# Nanobody design against a haem-binding domain-containing protein from Verrucomicrobiota

Target sequence: MKKTLKITGFFILALFLAIQLKPVDRSNPSEIADSGLPYEVKTILKAKCYDCHSNESHWPWYSYIAPVSWWISDHVHEGRREVNYSKWDTYSEDRKEDKIEETFDEVLDGLMPIESYLITHPDAKVTEEEIDVFDMWLAGEL

Starting nanobody, numbered sequentially: QVQLQESGGGLVQPGGSLRLSCAASGTISGHNNMGWYRQAPGKERELVASIFSTGRTKYAESVEGRFTISRDNVKNTLYLQMNSLKPEDTAMYYCRDFRGKSWGQGTQVTVSS

All structures and outcomes are computed, and none is confirmed by experiment.

## Tyr52, Lys53 and Asn96

Carrying tyrosine in place of the nanobody's Phe52, lysine in place of Ser53 and asparagine in place of Arg96, the modelled complex appears far less stable than the starting one. No reliable pose emerges. Originally, Phe52 rests on target Asp132, Asp135 and Met136, Ser53 hydrogen-bonds to target Asp135, and Arg96 forms a salt bridge with target Glu141.

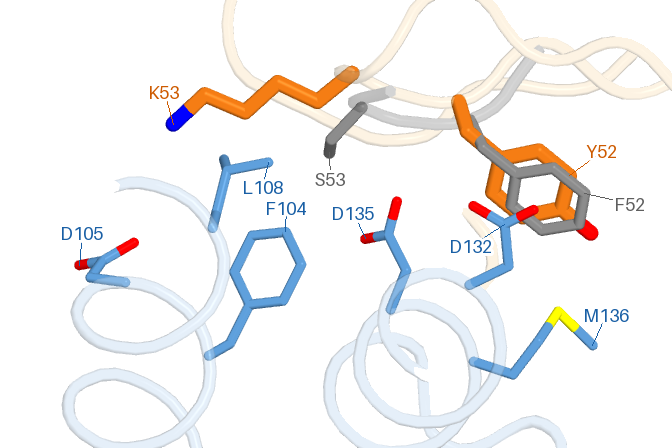
Tyr52 and Lys53 (orange) overlay the earlier pose (old side chains gray) near target Phe104, Asp135 and Met136 (blue). Each close-up shows one of several predicted models, with close polar atoms joined by dashes; the discussion ignores those that don't recur across predictions.

## Lys56, Lys96 and Val98

Lysine in place of both Arg56 and Arg96, with valine in place of Phe98, is predicted to be very detrimental relative to the working design. The pose is uncertain. Lysine keeps the charge but may not reproduce the arginines' salt bridges to target Asp132 and Glu141.

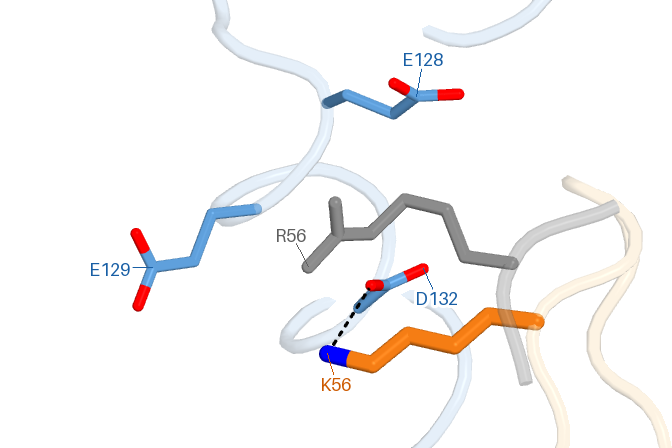
Lys56 is shown with target Glu128 and Asp132.

## Ile31, Tyr52 and Gly56

For isoleucine in place of His31, tyrosine in place of Phe52 and glycine in place of Arg56, predicted binding falls sharply. Tyrosine's extra hydroxyl may fit poorly against the target helix, though no dependable pose confirms this.

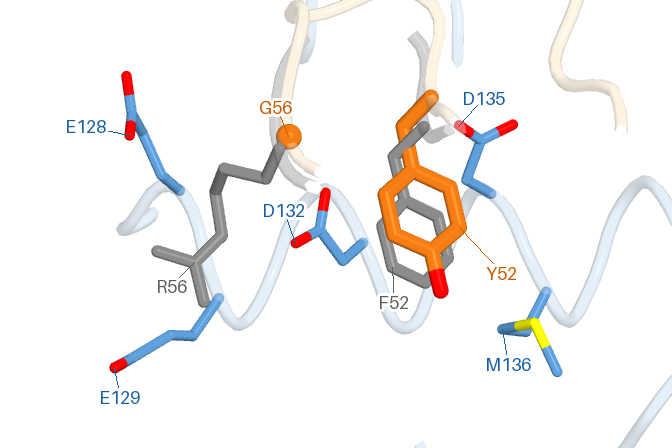
Tyr52 and Gly56 overlay the earlier pose near target Asp132 and Met136.

## Ile52 and Tyr96

Computed against the working design, isoleucine in place of Phe52 with tyrosine in place of Arg96 is strongly negative for binding. The nanobody finds no clear placement, perhaps because it loses both a flat packing ring and the charge facing target Glu141.

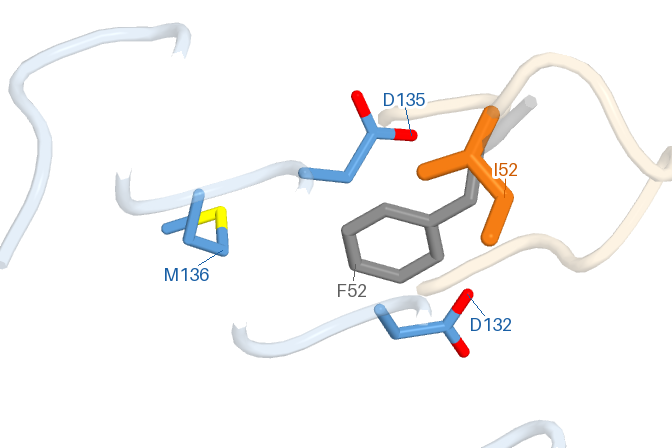
Ile52 overlays the earlier pose near target Asp132, Asp135 and Met136.

## Met53 and Asn96

In terms of predicted binding, methionine in place of Ser53 with asparagine in place of Arg96 is a large step backward. The new contacts are unresolved, but neutral asparagine cannot keep the salt bridge to target Glu141.

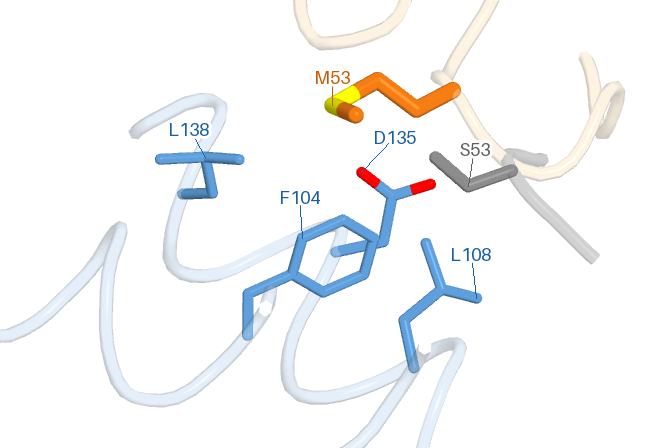
Met53 is shown with target Phe104, Leu108 and Asp135.

## Leu52 and Glu53

With leucine in place of Phe52 and glutamate in place of Ser53, the target is engaged far worse in the model. No convincing pose forms. Glutamate may be unwelcome beside the target's hydrophobic Phe104 and Leu108 and acidic Asp135.

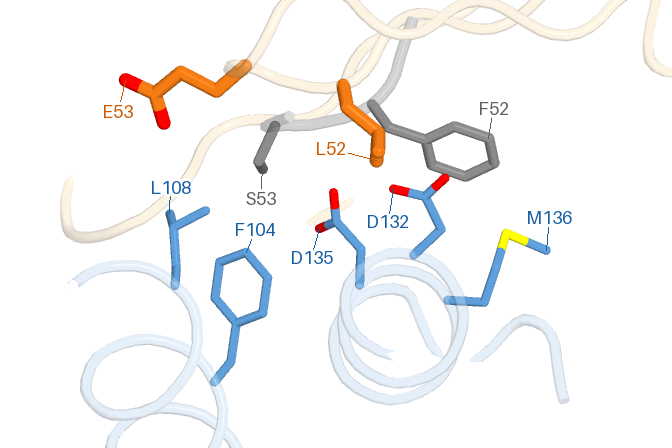
Leu52 and Glu53 overlay the earlier pose near target Phe104, Leu108 and Asp135.

## Leu54, Met98 and Tyr99

Carrying leucine in place of Thr54, methionine in place of Phe98 and tyrosine in place of Arg99, the modelled complex appears about as stable as the working design's. Leu54 trades a hydrogen bond to target Asp132 for wider packing, while Met98 keeps target Ala139 but loses Glu141. Tyr99 gives up a salt bridge to target Asp105 and meets target Phe104. Gains and losses may cancel, and the starting nanobody remains the working design.

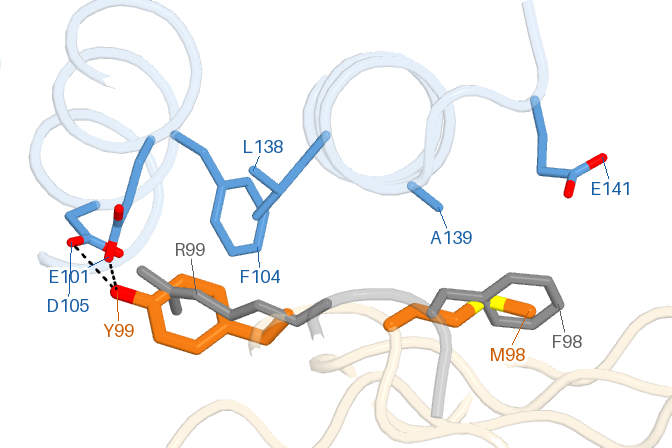
Tyr99 and Met98 are shown with target Phe104, Asp105 and Ala139.

## His52 and Trp98

Histidine in place of Phe52, with tryptophan in place of Phe98, is expected to harm binding severely. The candidate has no trustworthy pose. Histidine may be too polar against target Met136, or tryptophan too bulky against target Ala139.

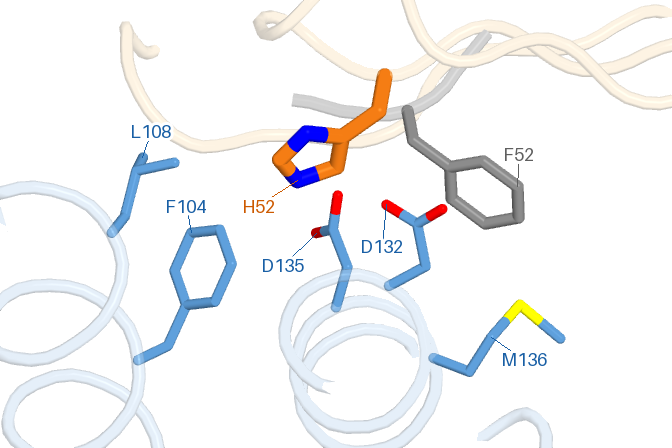
His52 overlays the earlier pose near target Asp132, Asp135 and Met136.

## Phe31, Ile53 and Gly56

For phenylalanine in place of His31, isoleucine in place of Ser53 and glycine in place of Arg56, predicted binding increases, and this candidate becomes the working design. Ile53 loses serine's side-chain hydrogen bond to target Asp135 but keeps the backbone one, and its hydrophobic side chain plausibly suits target Phe104 and Leu108 better.

Phe31 makes no lasting contact, and Gly56 gives up the salt bridge to target Asp132. Elsewhere, nanobody Asn33 gains a hydrogen bond to target Asp135, and framework Tyr37 and Leu47 settle against target Glu141 and Met136, respectively. No single replacement can take the credit.

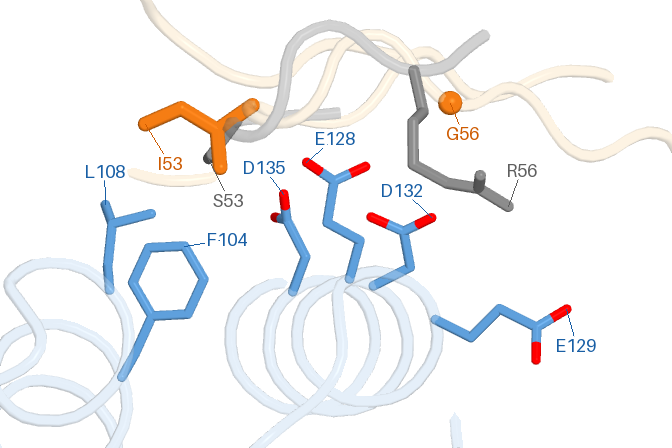
Ile53 and Gly56 are shown with target Phe104, Leu108 and Asp132.

## Arg52 and Asn54

Computed against the new working design, arginine in place of Phe52 with asparagine in place of Thr54 is strongly unfavorable. The pose is undetermined. Although target Asp132 and Asp135 lie nearby, positive charge may be a poor substitute for the ring's packing.

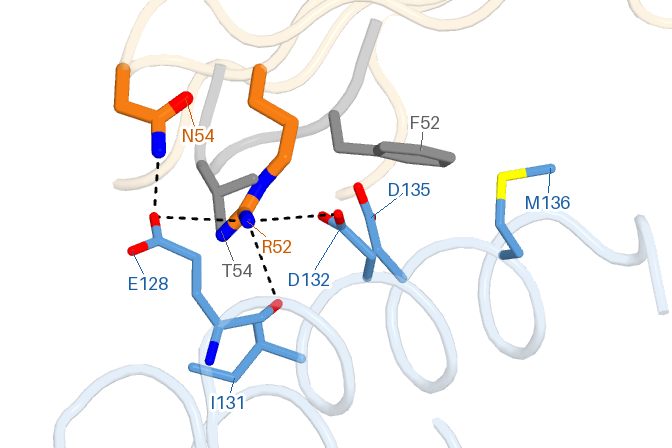
Arg52 and Asn54 are shown with target Ile131, Asp132 and Asp135.

## Tyr96 and His101

In terms of predicted binding, tyrosine in place of Arg96 with histidine in place of Lys101 is a major setback, leaving no credible pose. Lys101 only grazes target Glu97, whereas Arg96 holds target Glu141 and the Ala139 backbone, so losing arginine seems the likelier cause.

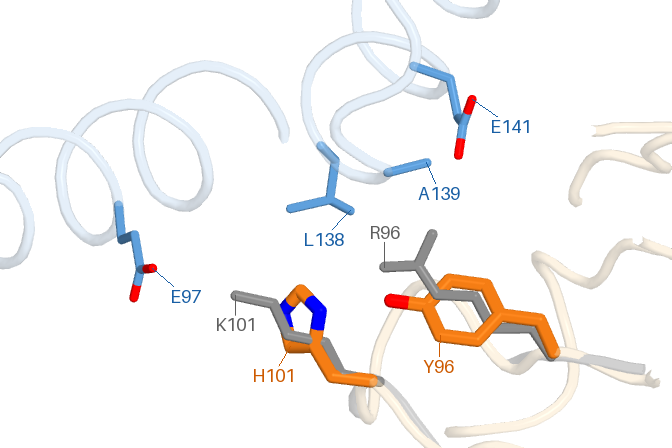
His101 and Tyr96 overlay the earlier pose near target Glu97, Ala139 and Glu141.

## Leu52 and Leu98

With leucine in place of both Phe52 and Phe98, the target is predicted to be engaged less well than by the working design. The leucines touch the same target residues as the rings, but probably cover less surface. Nanobody Leu47 also loses target Met136, and a new salt bridge from Arg99 to target Glu101 does not compensate.

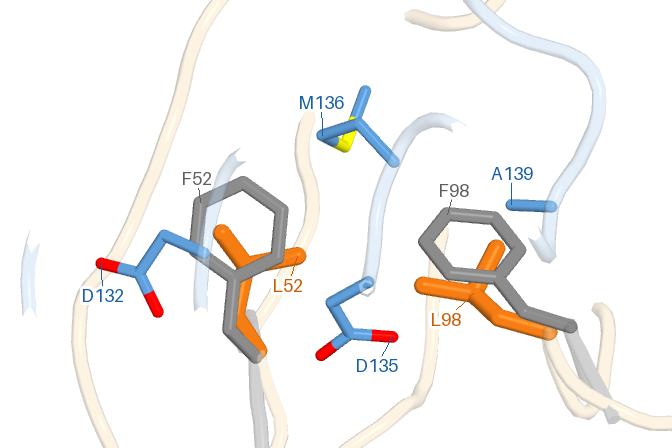
Leu52 and Leu98 are shown with target Met136 and Ala139.

## Gly33 and Arg100

Carrying glycine in place of Asn33 and arginine in place of Gly100, the modelled complex appears more stable, and both replacements join the working design. The contacts do not explain this: Gly33 loses the hydrogen bond to target Asp135, and position 100 has no consistent partner before or after. Added positive charge might suit this acidic surface.

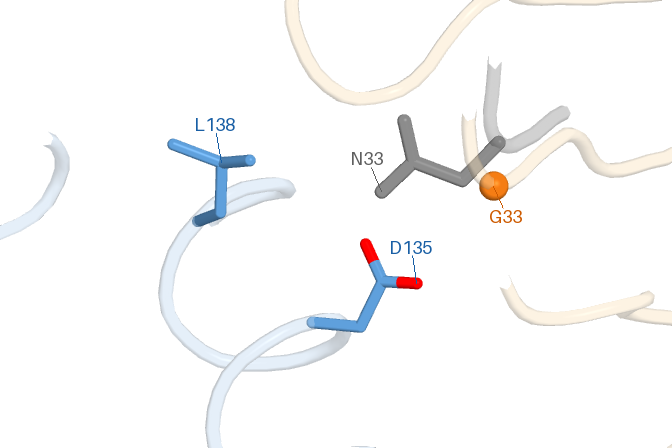
Gly33 is shown with target Asp135 and Leu138.

## Ser33, Val54 and Ile98

Serine in place of Gly33, valine in place of Thr54 and isoleucine in place of Phe98 are together predicted to be highly detrimental. Ser33 hydrogen-bonds to target Asp135 and Ile98 still meets target Ala139, but Val54 lacks the hydroxyl that bonds to target Asp132. Framework Tyr37 and Leu47 also lose contact with target Glu141 and Met136, respectively, which may outweigh new contacts elsewhere.

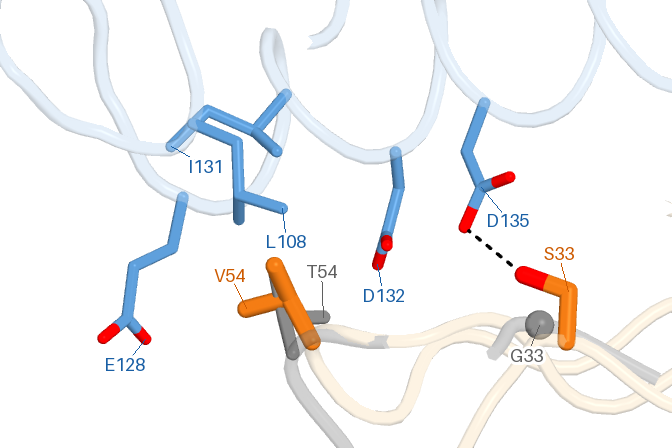
Val54 and Ser33 are shown with target Ile131, Asp132 and Asp135.

## Leu53, Ile96 and Val98

For leucine in place of Ile53, isoleucine in place of Arg96 and valine in place of Phe98, computed binding drops steeply. No pose is well supported. Isoleucine cannot supply arginine's polar bonds to target Ala139 and Glu141, a plausible cause.

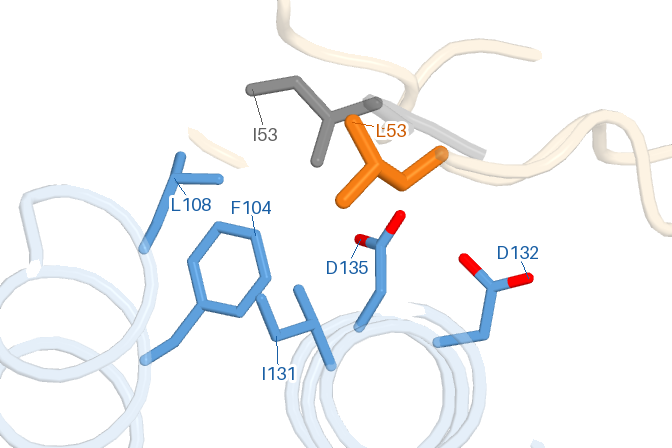
Leu53 is shown with target Phe104, Leu108 and Asp135.

## Gln50 and Ser99

Computed against the working design, glutamine in place of Ser50 with serine in place of Arg99 is strongly negative. The binding geometry is unclear. Serine forfeits the salt bridge to target Asp105, and glutamine may crowd target Met136.

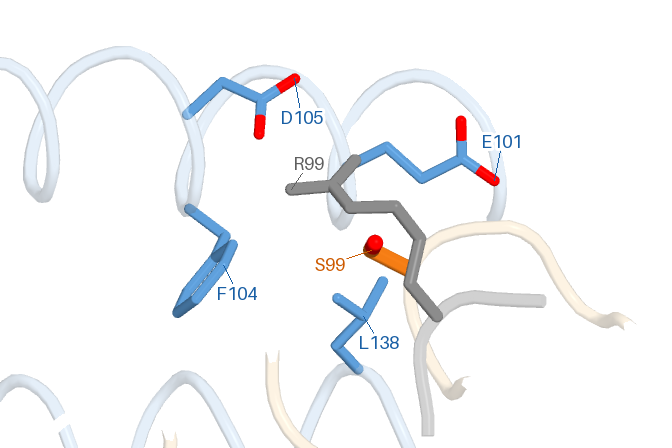
Ser99 is shown with target Asp105 and Leu138.

## Leu50 and Ser56

In terms of predicted binding, leucine in place of Ser50 with serine in place of Gly56 is a step backward. Light touches become firmer contacts: Leu50 lies against target Met136, and Ser56 hydrogen-bonds to target Asp132. However, nanobody Leu47 loses target Met136, so one leucine may simply displace the other.

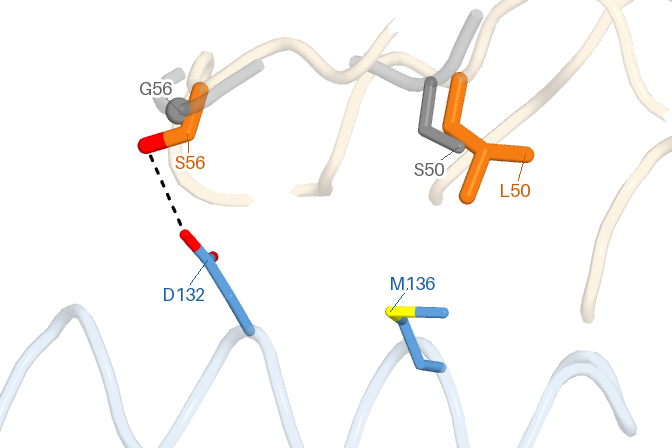
Leu50 and Ser56 are shown with target Asp132 and Met136.

## The design with Phe31, Gly33, Ile53, Gly56 and Arg100

The best design carries these five replacements and is predicted to bind far better than the start, with moderate confidence in its interface.

Final sequence: QVQLQESGGGLVQPGGSLRLSCAASGTISGFNGMGWYRQAPGKERELVASIFITGGTKYAESVEGRFTISRDNVKNTLYLQMNSLKPEDTAMYYCRDFRRKSWGQGTQVTVSS

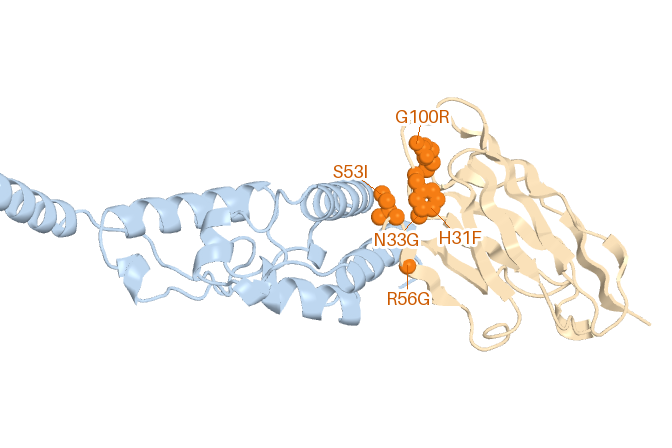
The whole complex shows the target in pale blue, the nanobody in pale orange and its replaced side chains as orange spheres.

The predictions favor a binder that covers the hydrophobic patches on the target's helices and pairs with the surrounding acids. In CDR2, that means a phenyl ring at 52 against target Met136, isoleucine at 53 against target Phe104 and Leu108, and threonine at 54 bonding to target Asp132. In CDR3, it means arginine at 96 for target Glu141, phenylalanine at 98 over target Ala139, and arginine at 99 for target Asp105, although Leu54, Met98 and Tyr99 together do about as well.

The predictions argue against replacing Phe52 or Arg96: every such candidate fares worse, though always with other replacements present. They also discourage adding contacts at the expense of those made by framework Tyr37 and Leu47.